# Tuning a nanobody against a coilin N-terminal domain protein

The target is a coilin N-terminal domain-containing protein from commelinids.

Target sequence: MAAPMRVRVEFEDHRGLLTKSQRKDGLRRCWILLGPHLATIADLAAHLARSFALHRSCPRGIRLYMDEFVLPPFESTSIFRDKDIIRYTLF

Starting nanobody (numbered sequentially, as is the target): QVQLVESGGGLVQPGGSLRLSCAASRSLSDFVLMGWYRQAPGKERESVASHYRRGGTYYADSVKGRFTISRDNAKNTVYLQMNSLKPEDTAVYYCTTFDMETLGFSWGQGTQVTVSS

Modelled complex:
């Protein structure tokens, strides 16, 4: 069975998780390729935090969800199917 | 909670080299990302180089080929080797980690790098 290749990320940000410019460019909802080095939810969270410069928004940490269910940091990204939607929010 | 202490900054001429060190108070295995960010006066803090625990390394386009991130797990230390330094590299350099469990950043106090003739 092939691993999921792509996911959709939605940044749930009411208080400036993304910059004004990033929001204007439509990055609140974007496609992300799941590369082989993104083995766990924690790996994915770190990748997004660096790639979208989320360090300037809130240092307390974040949570990832699929639907209404939390994705624990230790969980494997093999849980995803292609085109799954992940919500990225402040903790 | 982790304490990060940077060292190795200083004044250097263009074309010169410096090696930055960051000693962590905990095992580097606790972090999914260890890296270096920098902030020049009047600018936003930006990612310079990052090392992910499962492989993969990021370098900003402006430093590729000149900077190298590395680590020594036995010493809980992350390094940034900076070669061919340019005036535009002048900034305070911050060590950072991204915690595997809390999914949040921690920061050192920073070390100044000044590239000037």
């Amino acid at each position: 069975m092939a691993a999921p290749m792509r996911v959709r990320v939605e940044f749930e940000d009411h208080r400036g998780l993304l910059t004004k410019s990033q929001r204007k460019d439509g990055l609140r909802r974007c496609w992300i390729l799941l590369g082989p080095h993104l083995a766990t939810i924690a790996d994915l969270a770190a990748h997004l935090a660096r790639s979208f410069a989320l360090h300037r928004s809130c240092p307390r940490g974040i949570r990832l969800y699929m639907d209404e269910f939390v994705l624990p940091p230790f969980e494997s990204t093999s849980i995803f199917r292609d085109k799954d939607i992940i919500r990225y929010t402040l903790f | 909670q982790v304490q990060l202490v940077e060292s190795g900054g200083g004044l250097v001429q263009p074309g010169g080299s410096l090696r930055l060190s960051c000693a962590a108070s905990r095992s580097l295995s606790d972090f999914v990302l260890m890296g270096w960010y920098r902030q020049a006066p009047g600018k936003e803090r930006e990612s310079v180089a990052s090392h992910y625990r499962r492989g993969g390394t990021y370098y900003a386009d402006s430093v590729k080929g000149r900077f190298t991130i590395s680590r020594d797990n036995a010493k809980n230390t992350v390094y940034l080797q900076m070669n061919s330094l340019k005036p535009e590299d002048t900034a305070v350099y911050y060590c950072t980690t991204f915690d595997m469990e809390t999914l949040g950043f921690s920061w050192g106090q920073g070390t100044q790098v000044t590239v000037s003739s």

All structures and binding outcomes here come from computer models of the complex, not from measurements.

## Along the target's helix

Trial 1: Would L33I, in the nanobody's CDR1 loop, be a gain or a loss for binding?

Prediction: A large loss. The binder's Leu33 rests against Ala46 and Arg50 on a target helix, while isoleucine reaches only Ala46. Branching closer to the backbone may fit this surface less well. The starting design remains the incumbent, the best so far and the base for the next trial.

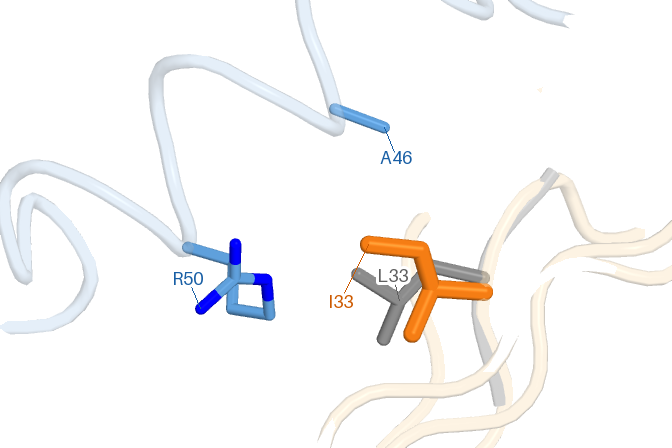
L33I beside target Ala46 and Arg50, with the old side chain in gray, the new one in orange and target residues in blue. In every panel, a dashed line is a polar contact in that particular model; the text follows the consensus of the predictions, so the two can differ.

Trial 2: Is R53M, in CDR2, a neutral change as far as binding goes?

Prediction: No, it is very detrimental. The binder's Arg53 forms a hydrogen bond with target Thr40 and a salt bridge with Asp43. Methionine makes no lasting contact, and binder Leu33 and Arg54 also lose some packing. Methionine is long but uncharged, which suggests that the charge pair helps hold this loop in place.

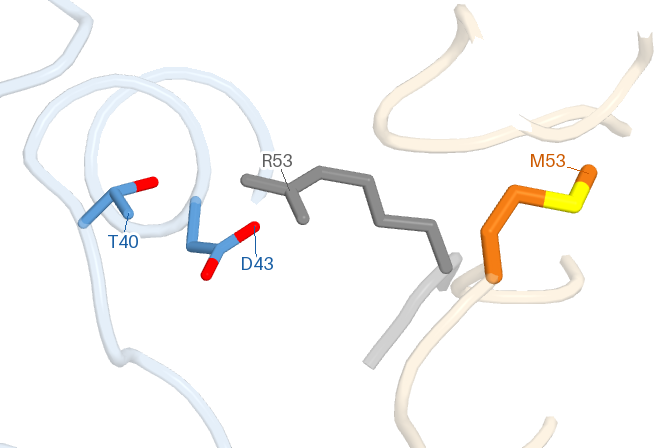
R53M with target Thr40 and Asp43.

## CDR3 and the target's loop

Trial 3: Is the F105H variant, altered in CDR3, worse at binding than the incumbent?

Prediction: Yes, far worse. The binder's Phe105 lies against target Ala49 and His55. With histidine, the complex cannot be modelled reliably, so its new contacts are unknown. A smaller, more polar ring is probably a poor replacement for phenylalanine's hydrophobic face.

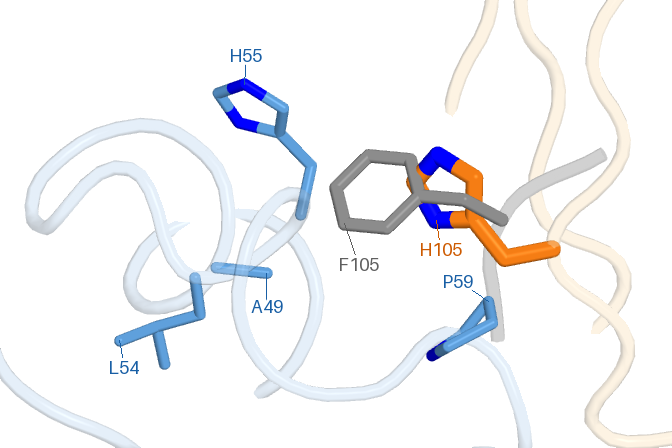
F105H overlaid on the incumbent's pose, with target Ala49, Leu54, His55 and Pro59.

Trial 4: Would G104A, one position earlier, be a gain or a loss?

Prediction: A gain. The binder's Gly104 only grazes target Pro59 and Gly61, and alanine is just as lightly engaged with Arg60 and Gly61. These contacts do not explain the improvement, though alanine may help by making CDR3 less flexible. G104A is carried forward in the new incumbent.

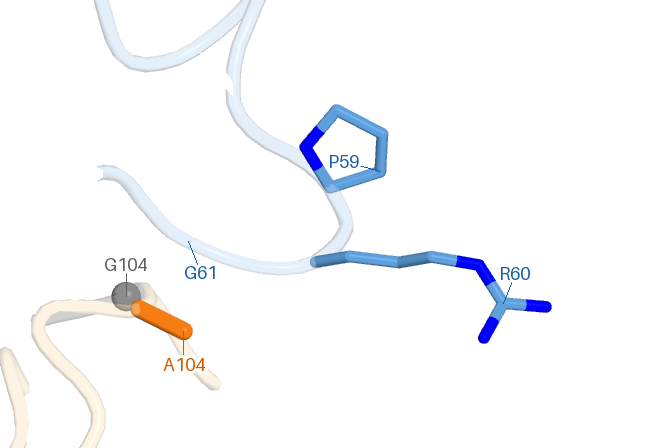
G104A beside target Pro59, Arg60 and Gly61.

Trial 5: Is combining Y52S in CDR2 with E101H, T102I and A104D in CDR3 neutral for binding?

Prediction: No, it is strongly detrimental. In the incumbent, Tyr52 leans on target Ala46 and Arg50 and hydrogen-bonds to the latter, while the three CDR3 residues merely skim the target. The variant has no dependable bound arrangement. Losing tyrosine's bulk is a plausible cause, but the four substitutions cannot be separated.

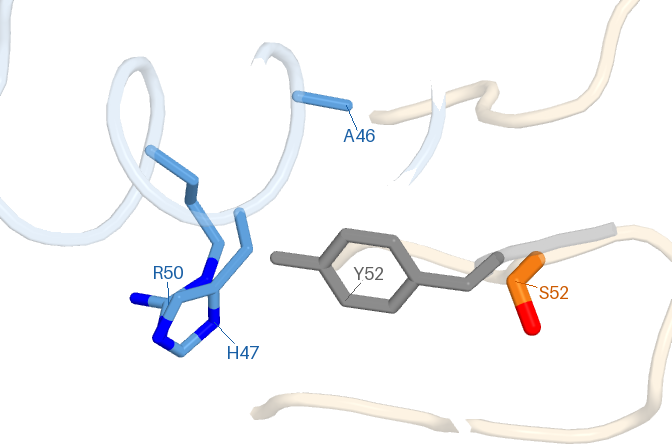
Y52S overlaid on the incumbent's pose, with target Ala46, His47 and Arg50.

Trial 6: Does a CDR3 carrying T102Y, L103V, A104E and F105T bind worse than the incumbent's?

Prediction: Yes, much worse. The binder's Leu103 nestles among target Ala42, Ala45, Ile62 and Pro73, and its backbone hydrogen-bonds to that of Ile62. This variant shortens both Leu103 and Phe105 while enlarging two peripheral residues, and its placement on the target becomes uncertain. The loss of hydrophobic packing may be to blame.

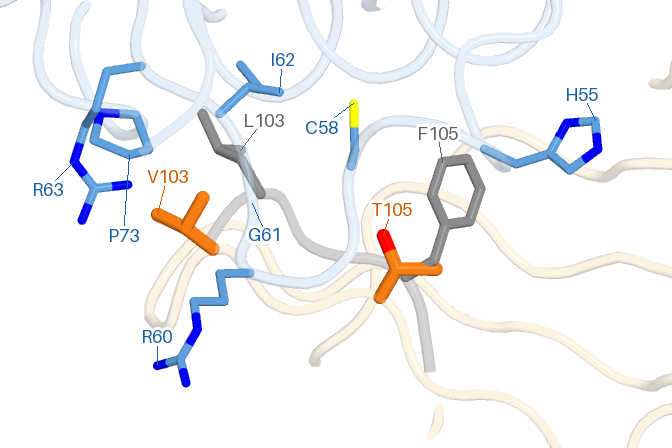
L103V and F105T overlaid on the incumbent's pose, with target residues including His55, Ile62 and Pro73.

## Arg50 and the helix's alanine patch

Trial 7: Would Y58E, in CDR2, help or hurt binding?

Prediction: It would hurt. The binder's Tyr58 sits against target Arg50, and glutamate keeps that contact while adding a salt bridge. Elsewhere, however, binder Tyr52 loses its packing with target Ala46, as does binder Arg54 with target Asp43. In this setting, the new charge pair may not repay those losses and the cost of stripping water from glutamate.

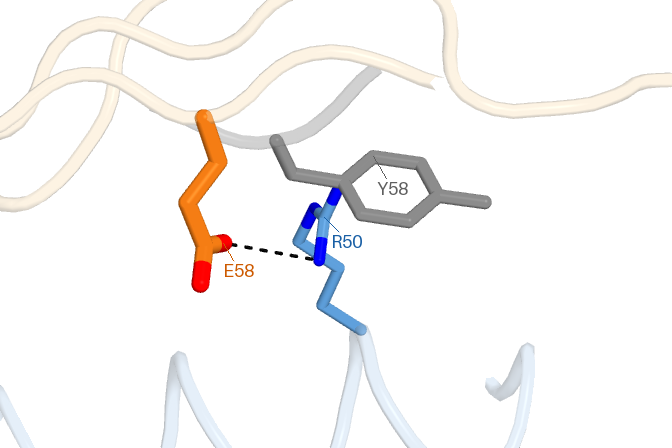
Y58E next to target Arg50.

Trial 8: Is pairing L33Y in CDR1 with F98S in CDR3 a neutral change?

Prediction: No, it is highly detrimental. The incumbent's Phe98 covers target Ala45, Ala46 and Ala49, and its Leu33 also meets Ala46. No trustworthy model of the variant complex emerges. Serine probably leaves this nonpolar patch uncovered and tyrosine may crowd it, but neither substitution is tested alone.

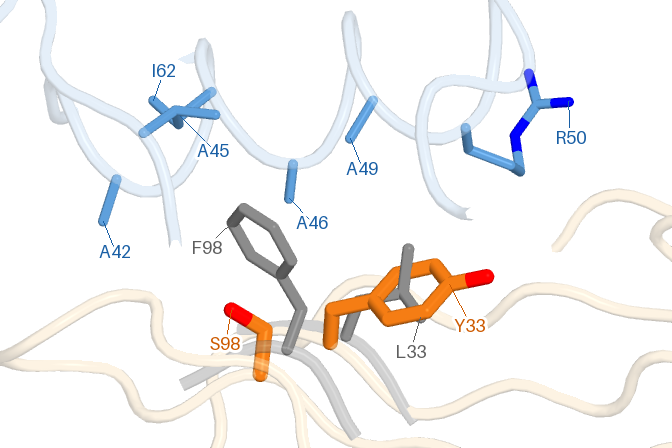
F98S and L33Y overlaid on the incumbent's pose, with target residues including Ala45, Ala46, Ala49 and Arg50.

## From the helix to His55 and Ile62

Trial 9: Is the variant with Y58E, T102S, A104Q and F105S a worse binder than the incumbent?

Prediction: Yes, by a wide margin. Binder Glu58 again pairs with target Arg50, and Ser102 stays peripheral. Binder Gln104 reaches further than alanine, lying along target Pro59, Arg60 and Gly61 and hydrogen-bonding to the Pro59 backbone.

Binder Ser105, though, only brushes target His55 and Cys58, and the backbone of framework Arg45 loses its hydrogen bond to His55. Binder Val32 and Tyr52 also give up some helix packing. The added contacts apparently cannot offset these losses.

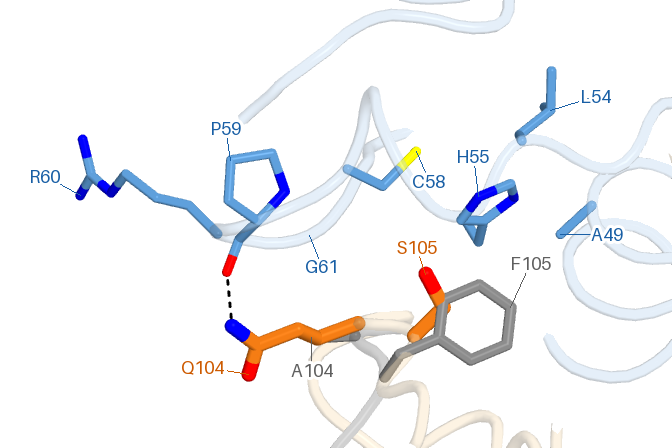
A104Q and F105S with target residues including Ala49, His55, Pro59 and Arg60.

Trial 10: Would L33M, R53H, L103Y and A104D together be a gain or a loss?

Prediction: A large loss. The substitutions span all three CDRs, replacing the binder's leucine on target Ala46, its arginine at Thr40 and Asp43, its leucine beside Ile62 and its alanine near Arg60. The variant cannot be positioned with any certainty. Histidine is a short, mostly uncharged stand-in for arginine, and tyrosine may be too bulky at 103, but the individual effects are unknown.

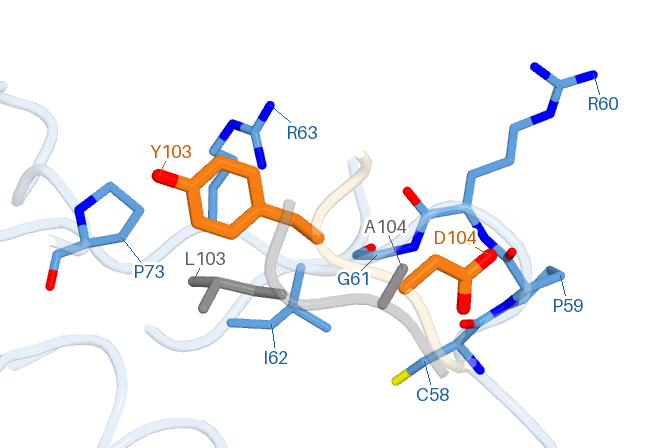
L103Y and A104D overlaid on the incumbent's pose, with target residues including Arg60, Ile62 and Pro73.

Trial 11: Is V32A, in CDR1, neutral as far as binding goes?

Prediction: Yes, about neutral. The binder's Val32 contacts target Ala42 and Ala46, and alanine keeps only Ala42. Meanwhile, binder Tyr52 picks up target His37 and His47, and binder Arg54 trades packing against Asp43 for His37. These shifts may cancel out. The incumbent keeps its valine.

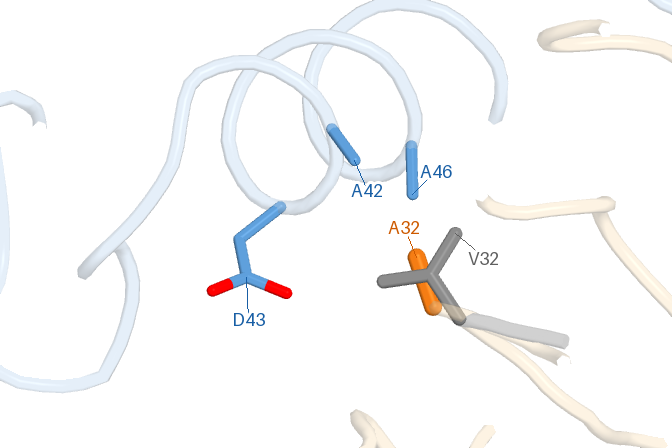
V32A with target Ala42, Asp43 and Ala46.

Trial 12: Does the variant with V32A, R54S, A104V and F105L bind worse than the incumbent?

Prediction: Yes, it is worse. Binder Ala32 and Val104 make only glancing contact. Binder Ser54 gives up arginine's salt bridge with target Asp43, instead touching His37 and hydrogen-bonding to its backbone. Binder Leu105 settles on target Leu54, away from Ala49 and His55.

Framework Tyr37 and Arg45 also let go of target His55, although new contacts appear elsewhere, such as binder Phe98 with target Ile62. A looser hold around His55 could explain the result, but no single substitution can be blamed.

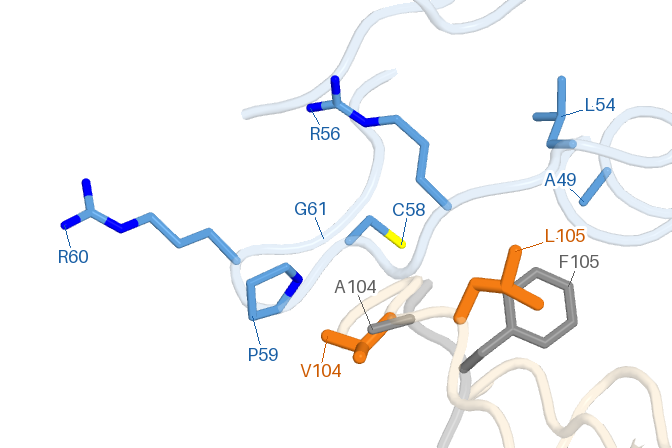
F105L and A104V with target residues including Ala49, Leu54, Pro59 and Arg60.

## CDR2 and the flanks of CDR3

Trial 13: Would Y52L in CDR2 plus M100A in CDR3 be a gain or a loss?

Prediction: A gain. Binder Leu52 lacks tyrosine's hydrogen bond to target Arg50, but keeps the packing with Ala46 and Arg50 and adds His47. Binder Ser50 now meets target Arg50, and binder Arg54 meets target His37. Binder position 100 hardly reaches target Ala42 and Pro73 before or after.

The contacts suggest a closer fit of CDR2 to the helix, though M100A could also contribute. Both substitutions join the incumbent.

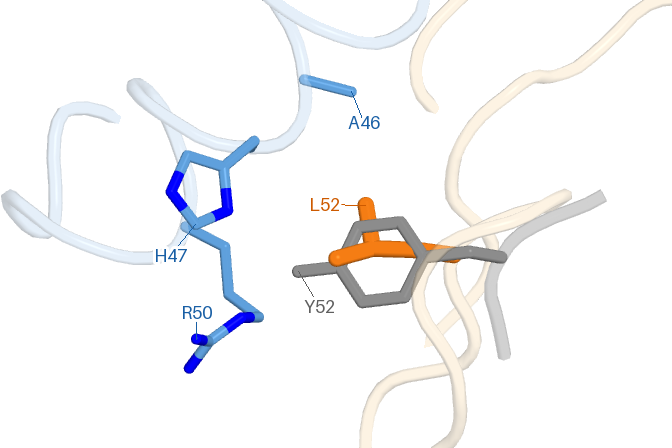
Y52L with target Ala46, His47 and Arg50.

Trial 14: Is T102S, in CDR3, a neutral substitution?

Prediction: Yes, essentially neutral. The binder's Thr102 lightly touches target Gly61 and Ile62. With serine, the backbone here forms a hydrogen bond to target Arg63, while framework Arg45 loses its bond to target His55. It looks like an even trade, and the incumbent retains threonine.

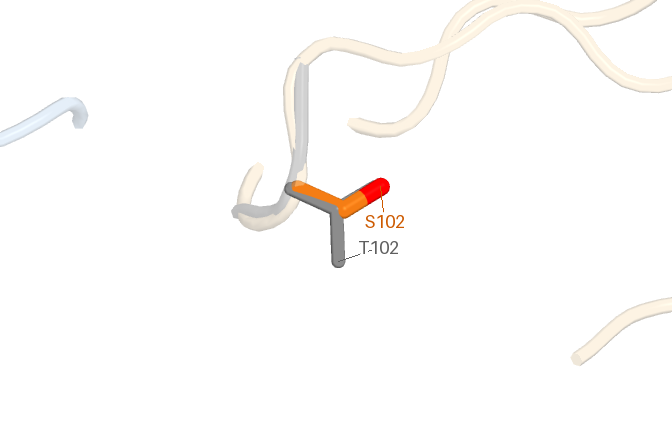
T102S, with no target residue close enough to be drawn.

Trial 15: Is a variant with V32A in CDR1 and R54G, G56P and Y58E in CDR2 worse than the incumbent?

Prediction: No, it is better. Binder Ala32 and Gly54 make only faint contact, giving up valine's helix packing and arginine's salt bridge with target Asp43. But where binder Gly56 has no stable contact, proline rests on target His37 and its backbone accepts a hydrogen bond from target Arg50. That arginine also gains a salt bridge with binder Glu58, and hydrogen bonds replace its packing with binder Ser50.

Y58E alone is a predicted loss in trial 7, so context may matter: a reshaped CDR2 could be better placed to surround the arginine with polar partners. The credit belongs to the group, and all four substitutions are carried forward.

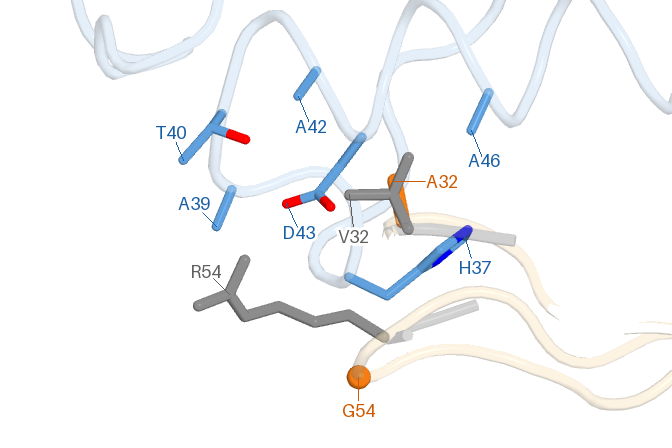
V32A and R54G with target residues including His37, Ala42, Asp43 and Ala46.

Trial 16: Would F105H be a gain or a loss in the CDR3 of this incumbent?

Prediction: A large loss. Binder Phe105 still lies against target Ala49 and His55. Histidine abandons that packing, and its backbone instead hydrogen-bonds to target Ser57 and the backbone of Cys58. These polar contacts seem a poor exchange for a buried hydrophobic ring, so phenylalanine stays.

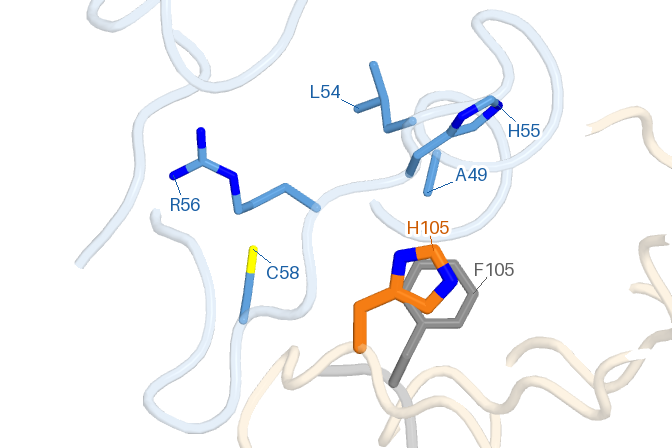
F105H with target Ala49, Leu54, His55, Arg56 and Cys58.

## The whole interface

The best design comes from trial 15 and carries V32A, Y52L, R54G, G56P, Y58E, M100A and G104A. It is predicted to bind far better than the starting nanobody, with a confidently modelled interface.

Final sequence: QVQLVESGGGLVQPGGSLRLSCAASRSLSDFALMGWYRQAPGKERESVASHLRGGPTEYADSVKGRFTISRDNAKNTVYLQMNSLKPEDTAVYYCTTFDAETLAFSWGQGTQVTVSS

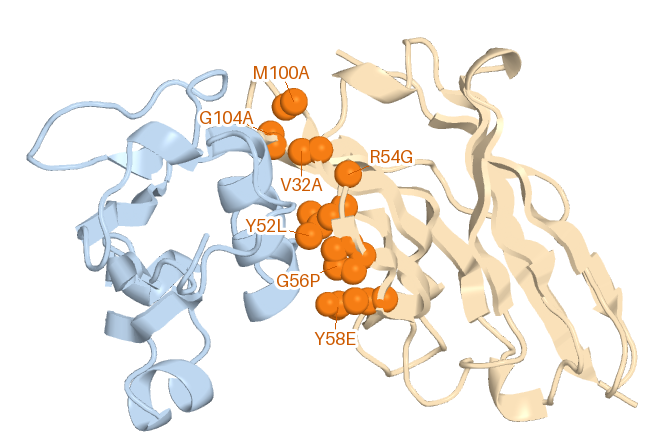
The final complex, with the target in pale blue, the binder in pale orange and side chains that differ from the start as orange spheres.

The predictions favor a binder that covers the target's small nonpolar residues with large hydrophobic side chains. Binder Phe98 lies over target Ala45, Ala46 and Ala49, and binder Leu103 fits between the helix and target Ile62 and Pro73. Binder Phe105 spans target Ala49 and His55, with framework Tyr37 and Trp107 also meeting that histidine. Every variant replacing one of these three CDR3 residues fares worse, though only position 105 is tested alone.

Along the helix, the models favor leucine at binder position 33 and a positively charged Arg53 opposite target Asp43. Target Arg50 is best served by a combination of packing from binder Leu52 and polar contacts from Ser50, Glu58 and the backbone of Pro56. Small side chains are accommodated at binder positions 32, 54, 100 and 102, and alanine is preferred to glycine at 104.

The predictions argue against shrinking the hydrophobic CDR3 anchors or making them polar, against isoleucine at 33, and against removing the charge at 53. They also discourage adding a hydrogen bond or salt bridge at the expense of the central hydrophobic packing.